Target, the ferredoxin subunit of nitrite reductase and ring-hydroxylating dioxygenase from Pseudonocardiaceae: MRRGSVVVRQIGPDEILVETPERRVIAASECPHRKGRMRFGRVDPKRMSITCPLHYSTFDLLTGQQLSGPPCGPLRVSVAEHESPR

Starting nanobody (VHH, 125 residues): QVQLQESGGGLVQAGGSLRLSCAASGRTSSIYAMGWFRQAPGKEREFVAAIRWSSGSTKYVDSVKGRFTISRDNSKNTVYLEMNSLKPEDTAVYYCGAQRLRSKYLEYAEAYEYWGQGTQVTVSS

Predicted starting complex, target first:
Amino acid sequence: MRRGSVVVRQIGPDEILVETPERRVIAASECPHRKGRMRFGRVDPKRMSITCPLHYSTFDLLTGQQLSGPPCGPLRVSVAEHESPR
Amino acid sequence: QVQLQESGGGLVQAGGSLRLSCAASGRTSSIYAMGWFRQAPGKEREFVAAIRWSSGSTKYVDSVKGRFTISRDNSKNTVYLEMNSLKPEDTAVYYCGAQRLRSKYLEYAEAYEYWGQGTQVTVSS
């Protein structure tokens, strides 16, 4: 799903790539709450968050920590260091 | 800000050997893995082999196991693909890729952020 300059695509069976203008993040494709499909999650690129479409658990893409919604464990994430123009 | 440069391609008869090189430059300290993919005319780019930078662990597509060997030289930030017992079906443009993000998977092109321009390998019968 794309929202402006946000791209979300699947990597293999259980990872997604989330691309925003500033960051690239690999995350688990299943929500820790009840296995909602994060491939279809809503990304807020300003906050760098992703919301699971099933019960709206929301996670920080940079840390994996849950921000809101039904309690669950964190989302597994891998983040590259931001590359600024120099 | 990683640049990749492939070299070593060429024309070889079936049964022959080639060694491809991929030199990485720029911000190479964060490379997690490097790999080789190939694309024949009219086909999609397919995985060939990859190596994790820190552990040295490798993965190969089944069709090249026993014939191809991937290796690295950390002091030169370079990955090699030694290709032996080459077959006409190995003919393709070979691309080097690099992952900075930690994917569980080495074989999916979507996990590679940086790519070289490719080097042609042609195996004649």

The site comprised the target's strand residues R9 to I11, E15, L17, E19, R24 to I26, S78 and V79, and its loop residues G12 to D14, A80, E81, E83 and S84. The starting nanobody met this mixed hydrophobic and charged surface through CDR3. Numbering runs sequentially along each chain and follows no antibody scheme.

All structures and outcomes here were computed predictions, and none was measured. Each design was made from and compared with the template, meaning the best design up to that point.

## Design 1

L101->M + E113->D, both in CDR3, gave a better predicted binder. L101 had rested against target R24, I26, V79 and A80. The longer, flexible methionine kept those neighbours and also reached L17, V25 and S78, perhaps fitting the largely hydrophobic patch more fully. The shorter D113 kept the salt bridge to target R24 but no longer packed against it. Binder Y108 and A111 loosened from target P13 and I11, respectively. The pair was carried forward, with neither substitution tested alone.

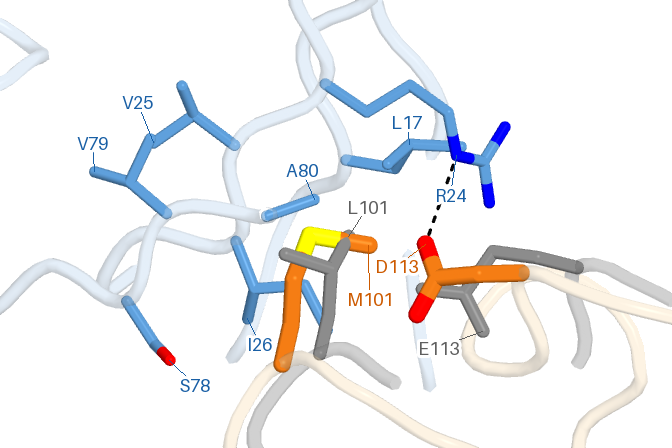
L101->M + E113->D beside target L17, R24 to I26 and S78 to A80, with old side chains gray, new ones orange and target residues blue. Each close-up shows one of several predicted models, with close polar atoms joined by dashes; the text counts only contacts that most of the models share.

## Design 2

K104->Y + E110->Y in CDR3 made a far poorer predicted binder. K104 had formed a salt bridge with target D14 and a backbone hydrogen bond to E15, while E110 had touched target I11 and made a backbone hydrogen bond to R24. The variant could not be placed reliably on the target. Lost charges and added bulk were both plausible causes.

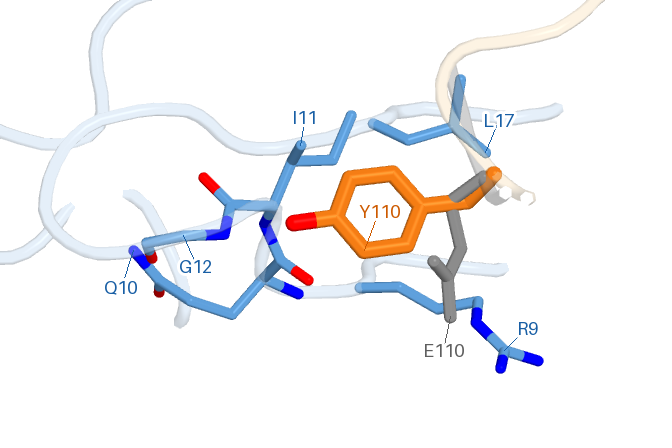
E110->Y overlaid on the template's pose, near target R9 to G12 and L17.

## Design 3

With R27->H + Y105->E, the nanobody was a much poorer predicted binder. In the template, R27 of CDR1 paired with target E81, and Y105 of CDR3 lay along target P13, D14 and E15, hydrogen bonding to D14. No dependable binding mode emerged. A mostly neutral histidine would weaken the salt bridge, and glutamate would bring negative charge to an already acidic stretch.

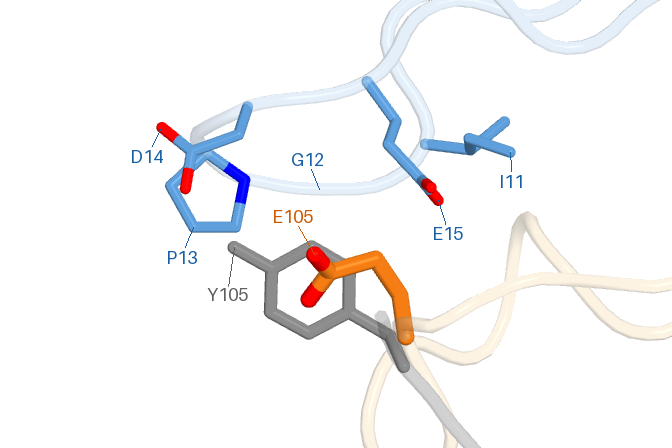
Y105->E with target I11 to E15.

## Design 4

A far poorer predicted binder came from R102->L + Y105->R in CDR3. R102 had made a backbone hydrogen bond to target S78, which leucine could in principle retain. Arginine at 105 might seem suited to target D14 and E15, but it lacks the ring that had lain against them. The model settled on no clear placement, so the cause stayed uncertain.

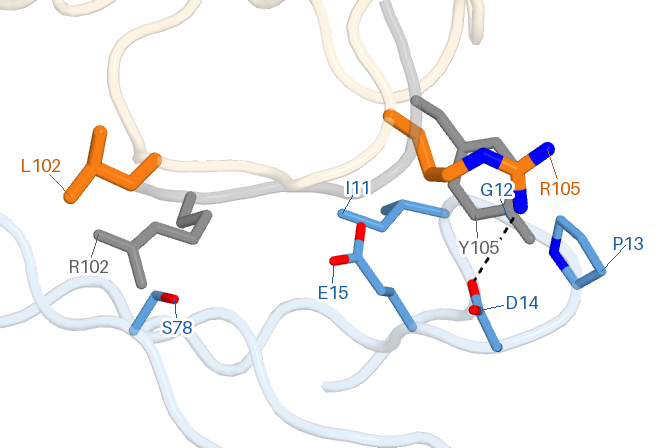
R102->L + Y105->R with target I11 to E15 and S78.

## Design 5

W53->I + A111->I produced a better predicted binder. Position 53, in CDR2, had no stable contact with the target before or after. In CDR3, A111 had only grazed target I11 and I26, whereas isoleucine packed against both, suggesting that it filled a hydrophobic gap. Binder Y105 gained contact with target G12, and binder E110 lost its contact with target I11. Both substitutions entered the template, and an indirect contribution from I53 could not be excluded.

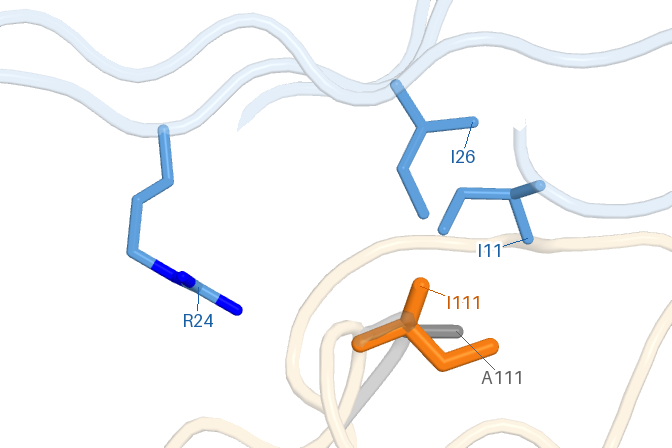
A111->I with target I11, R24 and I26.

## Design 6

The CDR3 pair Q99->V + R100->Q yielded a better predicted binder. R100 had formed a salt bridge with target E83. Glutamine instead lay against target A80 and hydrogen bonded to the backbone of E81. Neither residue at 99 engaged the target steadily. Further along, binder Y108 gained a hydrogen bond to the backbone of target G12, and binder I111 a backbone hydrogen bond to target R24, although binder K104 stopped packing against target D14 and E15. CDR3 may have seated better as a whole. This design became the template.

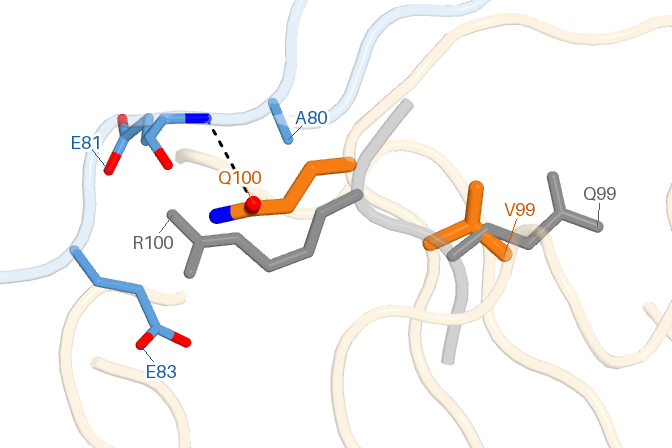
Q99->V + R100->Q with target A80, E81 and E83.

## Design 7

M101->F + Y112->R, both in CDR3, resulted in a far poorer predicted binder. M101 had fitted among target L17, R24 to I26 and S78 to A80, while Y112 only brushed target R24. The variant's position was too uncertain to assign contacts. A rigid ring may not fit where methionine could bend, and the new arginine may have been repelled by target R24.

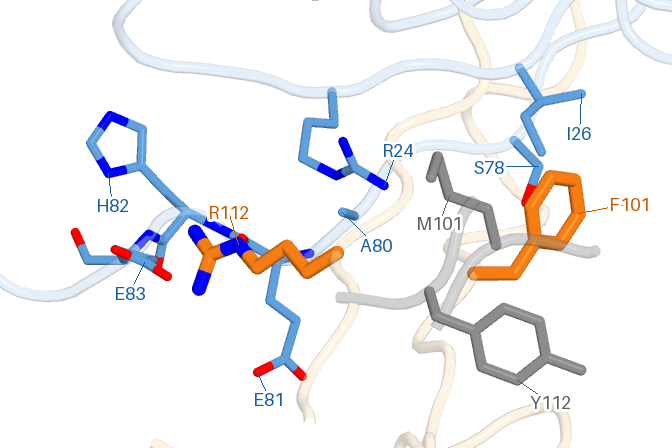
M101->F + Y112->R overlaid on the template's pose, near target R24, I26, S78 and A80 to E83.

## Design 8

The design carrying Y105->I + Y112->D was a much poorer predicted binder. Y105 by now covered the target from I11 to E15, and isoleucine offers neither its flat face nor a hydroxyl for target D14. Aspartate at 112 could conceivably have paired with target R24, but there was no trustworthy pose in which to check.

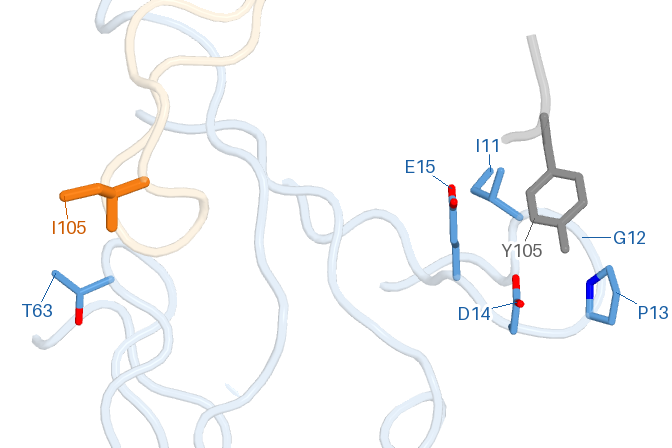
Y105->I overlaid on the template's pose, near target I11 to E15 and T63.

## Design 9

Y105->V + Y112->F also gave a far poorer predicted binder, again without a reliable placement. Phenylalanine removed only a hydroxyl from a residue that scarcely reached target R24. Valine was therefore the likelier problem, being too small to span target I11 to E15 and unable to hydrogen bond to D14 through its side chain.

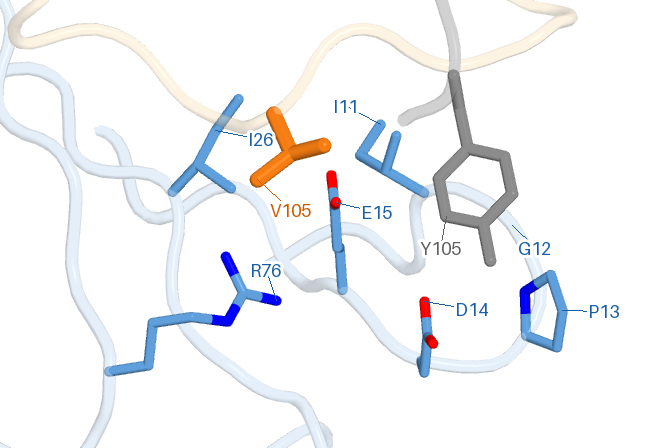
Y105->V overlaid on the template's pose, near target I11 to E15, I26 and R76.

## Design 10

After I111->K + D113->F, the nanobody was a far poorer predicted binder. I111 had sat against target I11 and I26, and D113 had paired with target R24. The model found no convincing arrangement for the variant. In the template's pose, lysine would put a charge on hydrophobic surface and phenylalanine would remove the salt bridge, and either could have been costly.

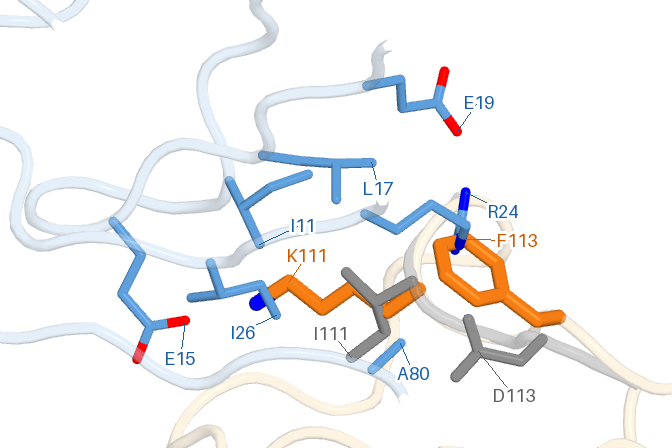
I111->K + D113->F overlaid on the template's pose, near target I11, L17, E19, R24 and I26.

## Design 11

R102->Q + I111->M led to a much poorer predicted binder. Q102 preserved the backbone hydrogen bond to target S78. M111 still lay against target I11 and I26, but lacked the backbone hydrogen bond to R24. These modest differences did not account for so large a drop.

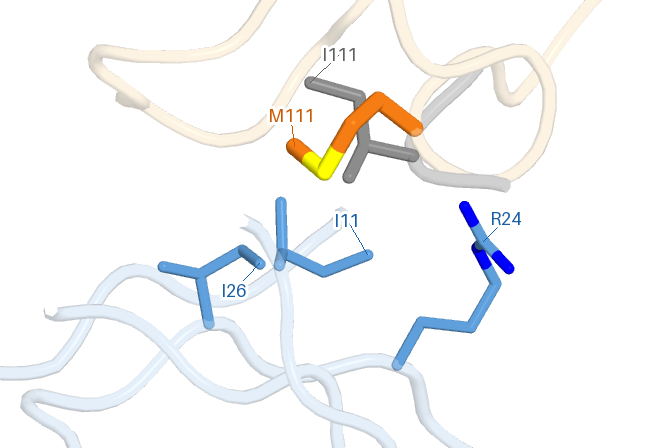
I111->M with target I11, R24 and I26.

## Design 12

Combining Y105->I + D113->W made a far poorer predicted binder. The substitutions removed the hydroxyl that had bonded to target D14 and the carboxylate that had paired with target R24, and the complex could not be modelled with confidence. Hydrophobic side chains apparently did not make up for these specific polar contacts.

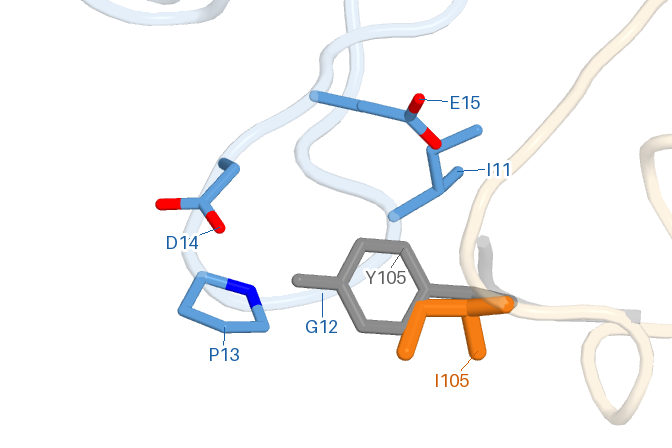
Y105->I with target I11 to E15.

## Design 13

S103->G + I111->L in CDR3 was a much poorer predicted binder. Glycine lost the serine's hydrogen bond to target E15 and only skimmed E15 and I26, whereas leucine kept the isoleucine's contacts with target I11, I26 and R24. Binder M101 lost touch with target S78, and binder K104 packed against target E15 while approaching the like charge of R76. The missing hydrogen bond and a more flexible loop offered one explanation, though leucine's different branching may also have mattered.

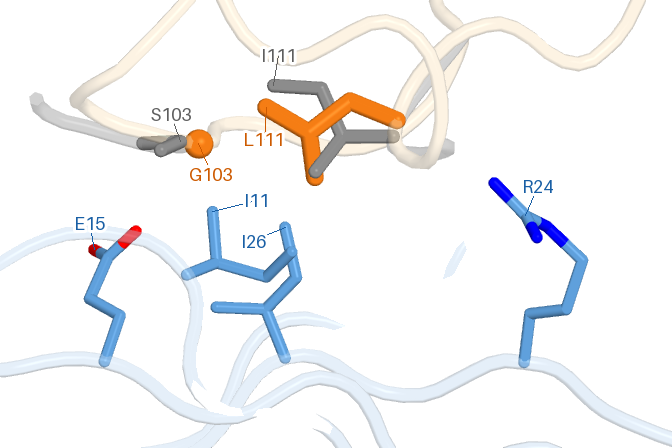
S103->G + I111->L with target I11, E15, R24 and I26.

## Design 14

A poorer predicted binder followed from Y112->L + D113->L. Position 112 remained at the fringe of target R24. L113 rested against that arginine but could not form the aspartate's salt bridge, and the backbone hydrogen bond from binder I111 to it also disappeared. Target R24 seemed better served by an opposite charge than by nonpolar contact alone.

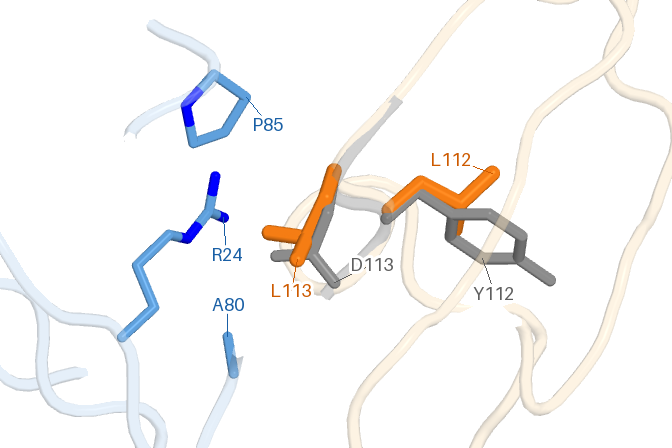
Y112->L + D113->L with target R24, A80 and P85.

## Design 15

Q100->L + M101->L gave a poorer predicted binder. L100 still touched target A80 but had no side-chain amide to bond with the backbone of E81. Returning to leucine at 101 gave up target L17 and S78 while keeping the rest of the patch. This agreed with Design 1, although either loss could have contributed.

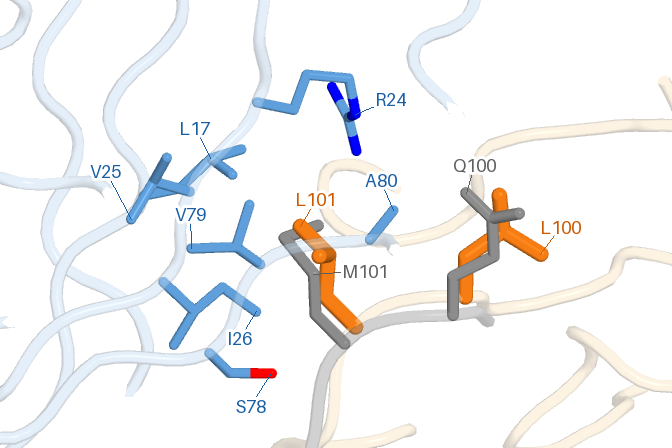
Q100->L + M101->L with target L17, R24 to I26 and S78 to A80.

## Design 16

M101->Y + Y105->L produced a far poorer predicted binder, with no well-defined position on the target. Tyrosine at 101 would put a rigid ring and a polar group into the patch around target I26 and V79. Leucine at 105 would forfeit the aromatic face and the hydrogen bond to target D14. Their effects could not be separated.

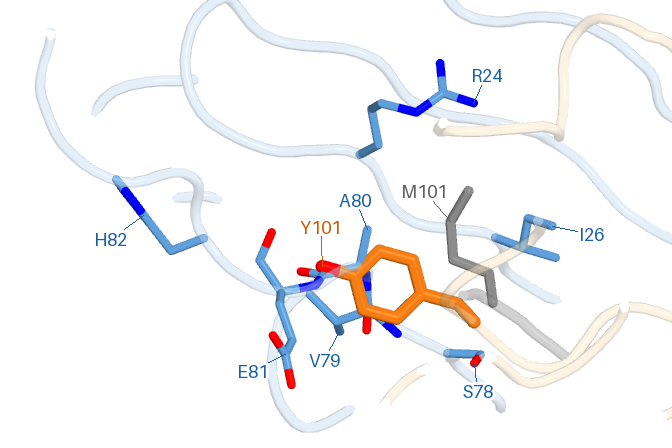
M101->Y overlaid on the template's pose, near target R24, I26 and S78 to H82.

## Design 17

I111->A + D113->E, which restored the starting residues at these positions, made a much poorer predicted binder. Alanine barely reached target I11 and lost I26 and R24. Glutamate kept the salt bridge to target R24 but came close to the like charge of E19. The pose shifted: binder R27 lost target E81, and binder Q100 lost target A80 and E81. Binder K104 met target E15 and neared R76, while binder E110 gained a backbone hydrogen bond to target R9. Reduced packing and charge repulsion may together have unseated the nanobody.

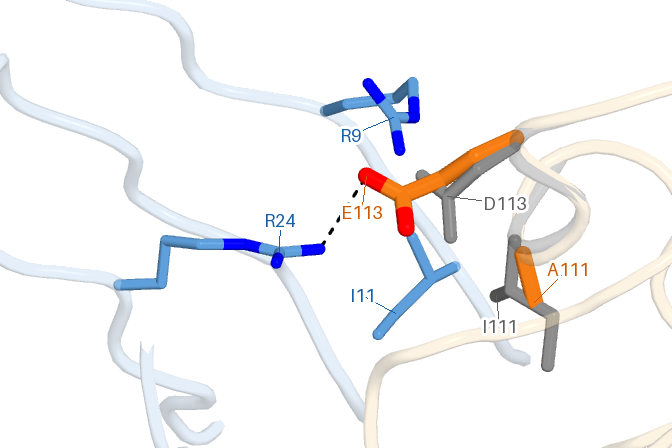
I111->A + D113->E with target R9, I11 and R24, the template overlaid on the new pose.

## Design 18

With Y105->S + Y114->I in CDR3, the design was a far poorer predicted binder. Serine touched target I11 and hydrogen bonded to its backbone and to E15, but left G12, P13 and D14 uncovered. Position 114 lost its faint contact with target E83. Binder Q100 also let go of target A80 and E81, and binder M101 of target L17. The new hydrogen bonds apparently could not replace the ring's broad contact.

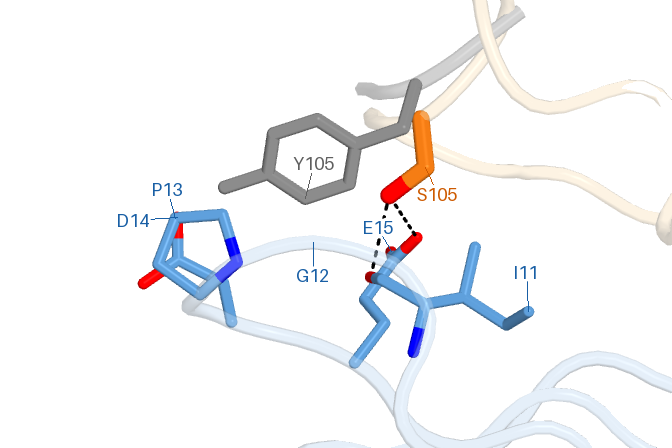
Y105->S with target I11 to E15.

## Final design

The best design overall was Design 6: QVQLQESGGGLVQAGGSLRLSCAASGRTSSIYAMGWFRQAPGKEREFVAAIRISSGSTKYVDSVKGRFTISRDNSKNTVYLEMNSLKPEDTAVYYCGAVQMRSKYLEYAEIYDYWGQGTQVTVSS

It carried W53->I + Q99->V + R100->Q + L101->M + A111->I + E113->D. It was a far better predicted binder than the starting nanobody, and its interface was modelled with confidence.

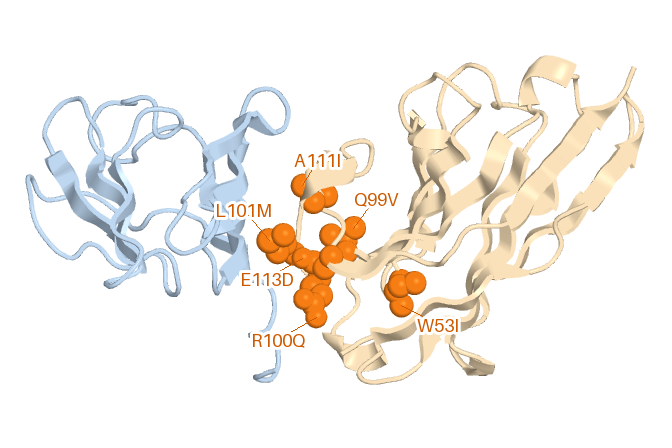
The final complex, with the target pale blue, the binder pale orange and side chains that differ from the start shown as orange spheres.

## What the target wants from a binder

Substitutions always came in pairs, so preferences at single positions are inferences. The predictions favored a CDR3 with fitted hydrophobic side chains: flexible methionine at 101 against target L17, R24 to I26 and S78 to A80, and isoleucine at 111 against target I11 and I26. They also favored tyrosine at 105, covering target I11 to E15 and bonding to D14. Every design that replaced it was a far poorer predicted binder.

Around these, the favored polar residues were glutamine at 100 for the backbone of target E81, serine at 103 for target E15, lysine at 104 for target D14, a short aspartate at 113 for target R24, and arginine at 27 for target E81. Binder Y108, never varied, added contact with target I11 and G12, while binder R102 and E110 made backbone hydrogen bonds to target S78 and R24, respectively.

The predictions disfavored designs with an aromatic ring at 101, glycine at 103, a small or charged residue at 111, or a hydrophobic residue at 113. Even leucine and methionine at 111 appeared only in far poorer predicted binders, which suggests that shape mattered there as well as hydrophobicity.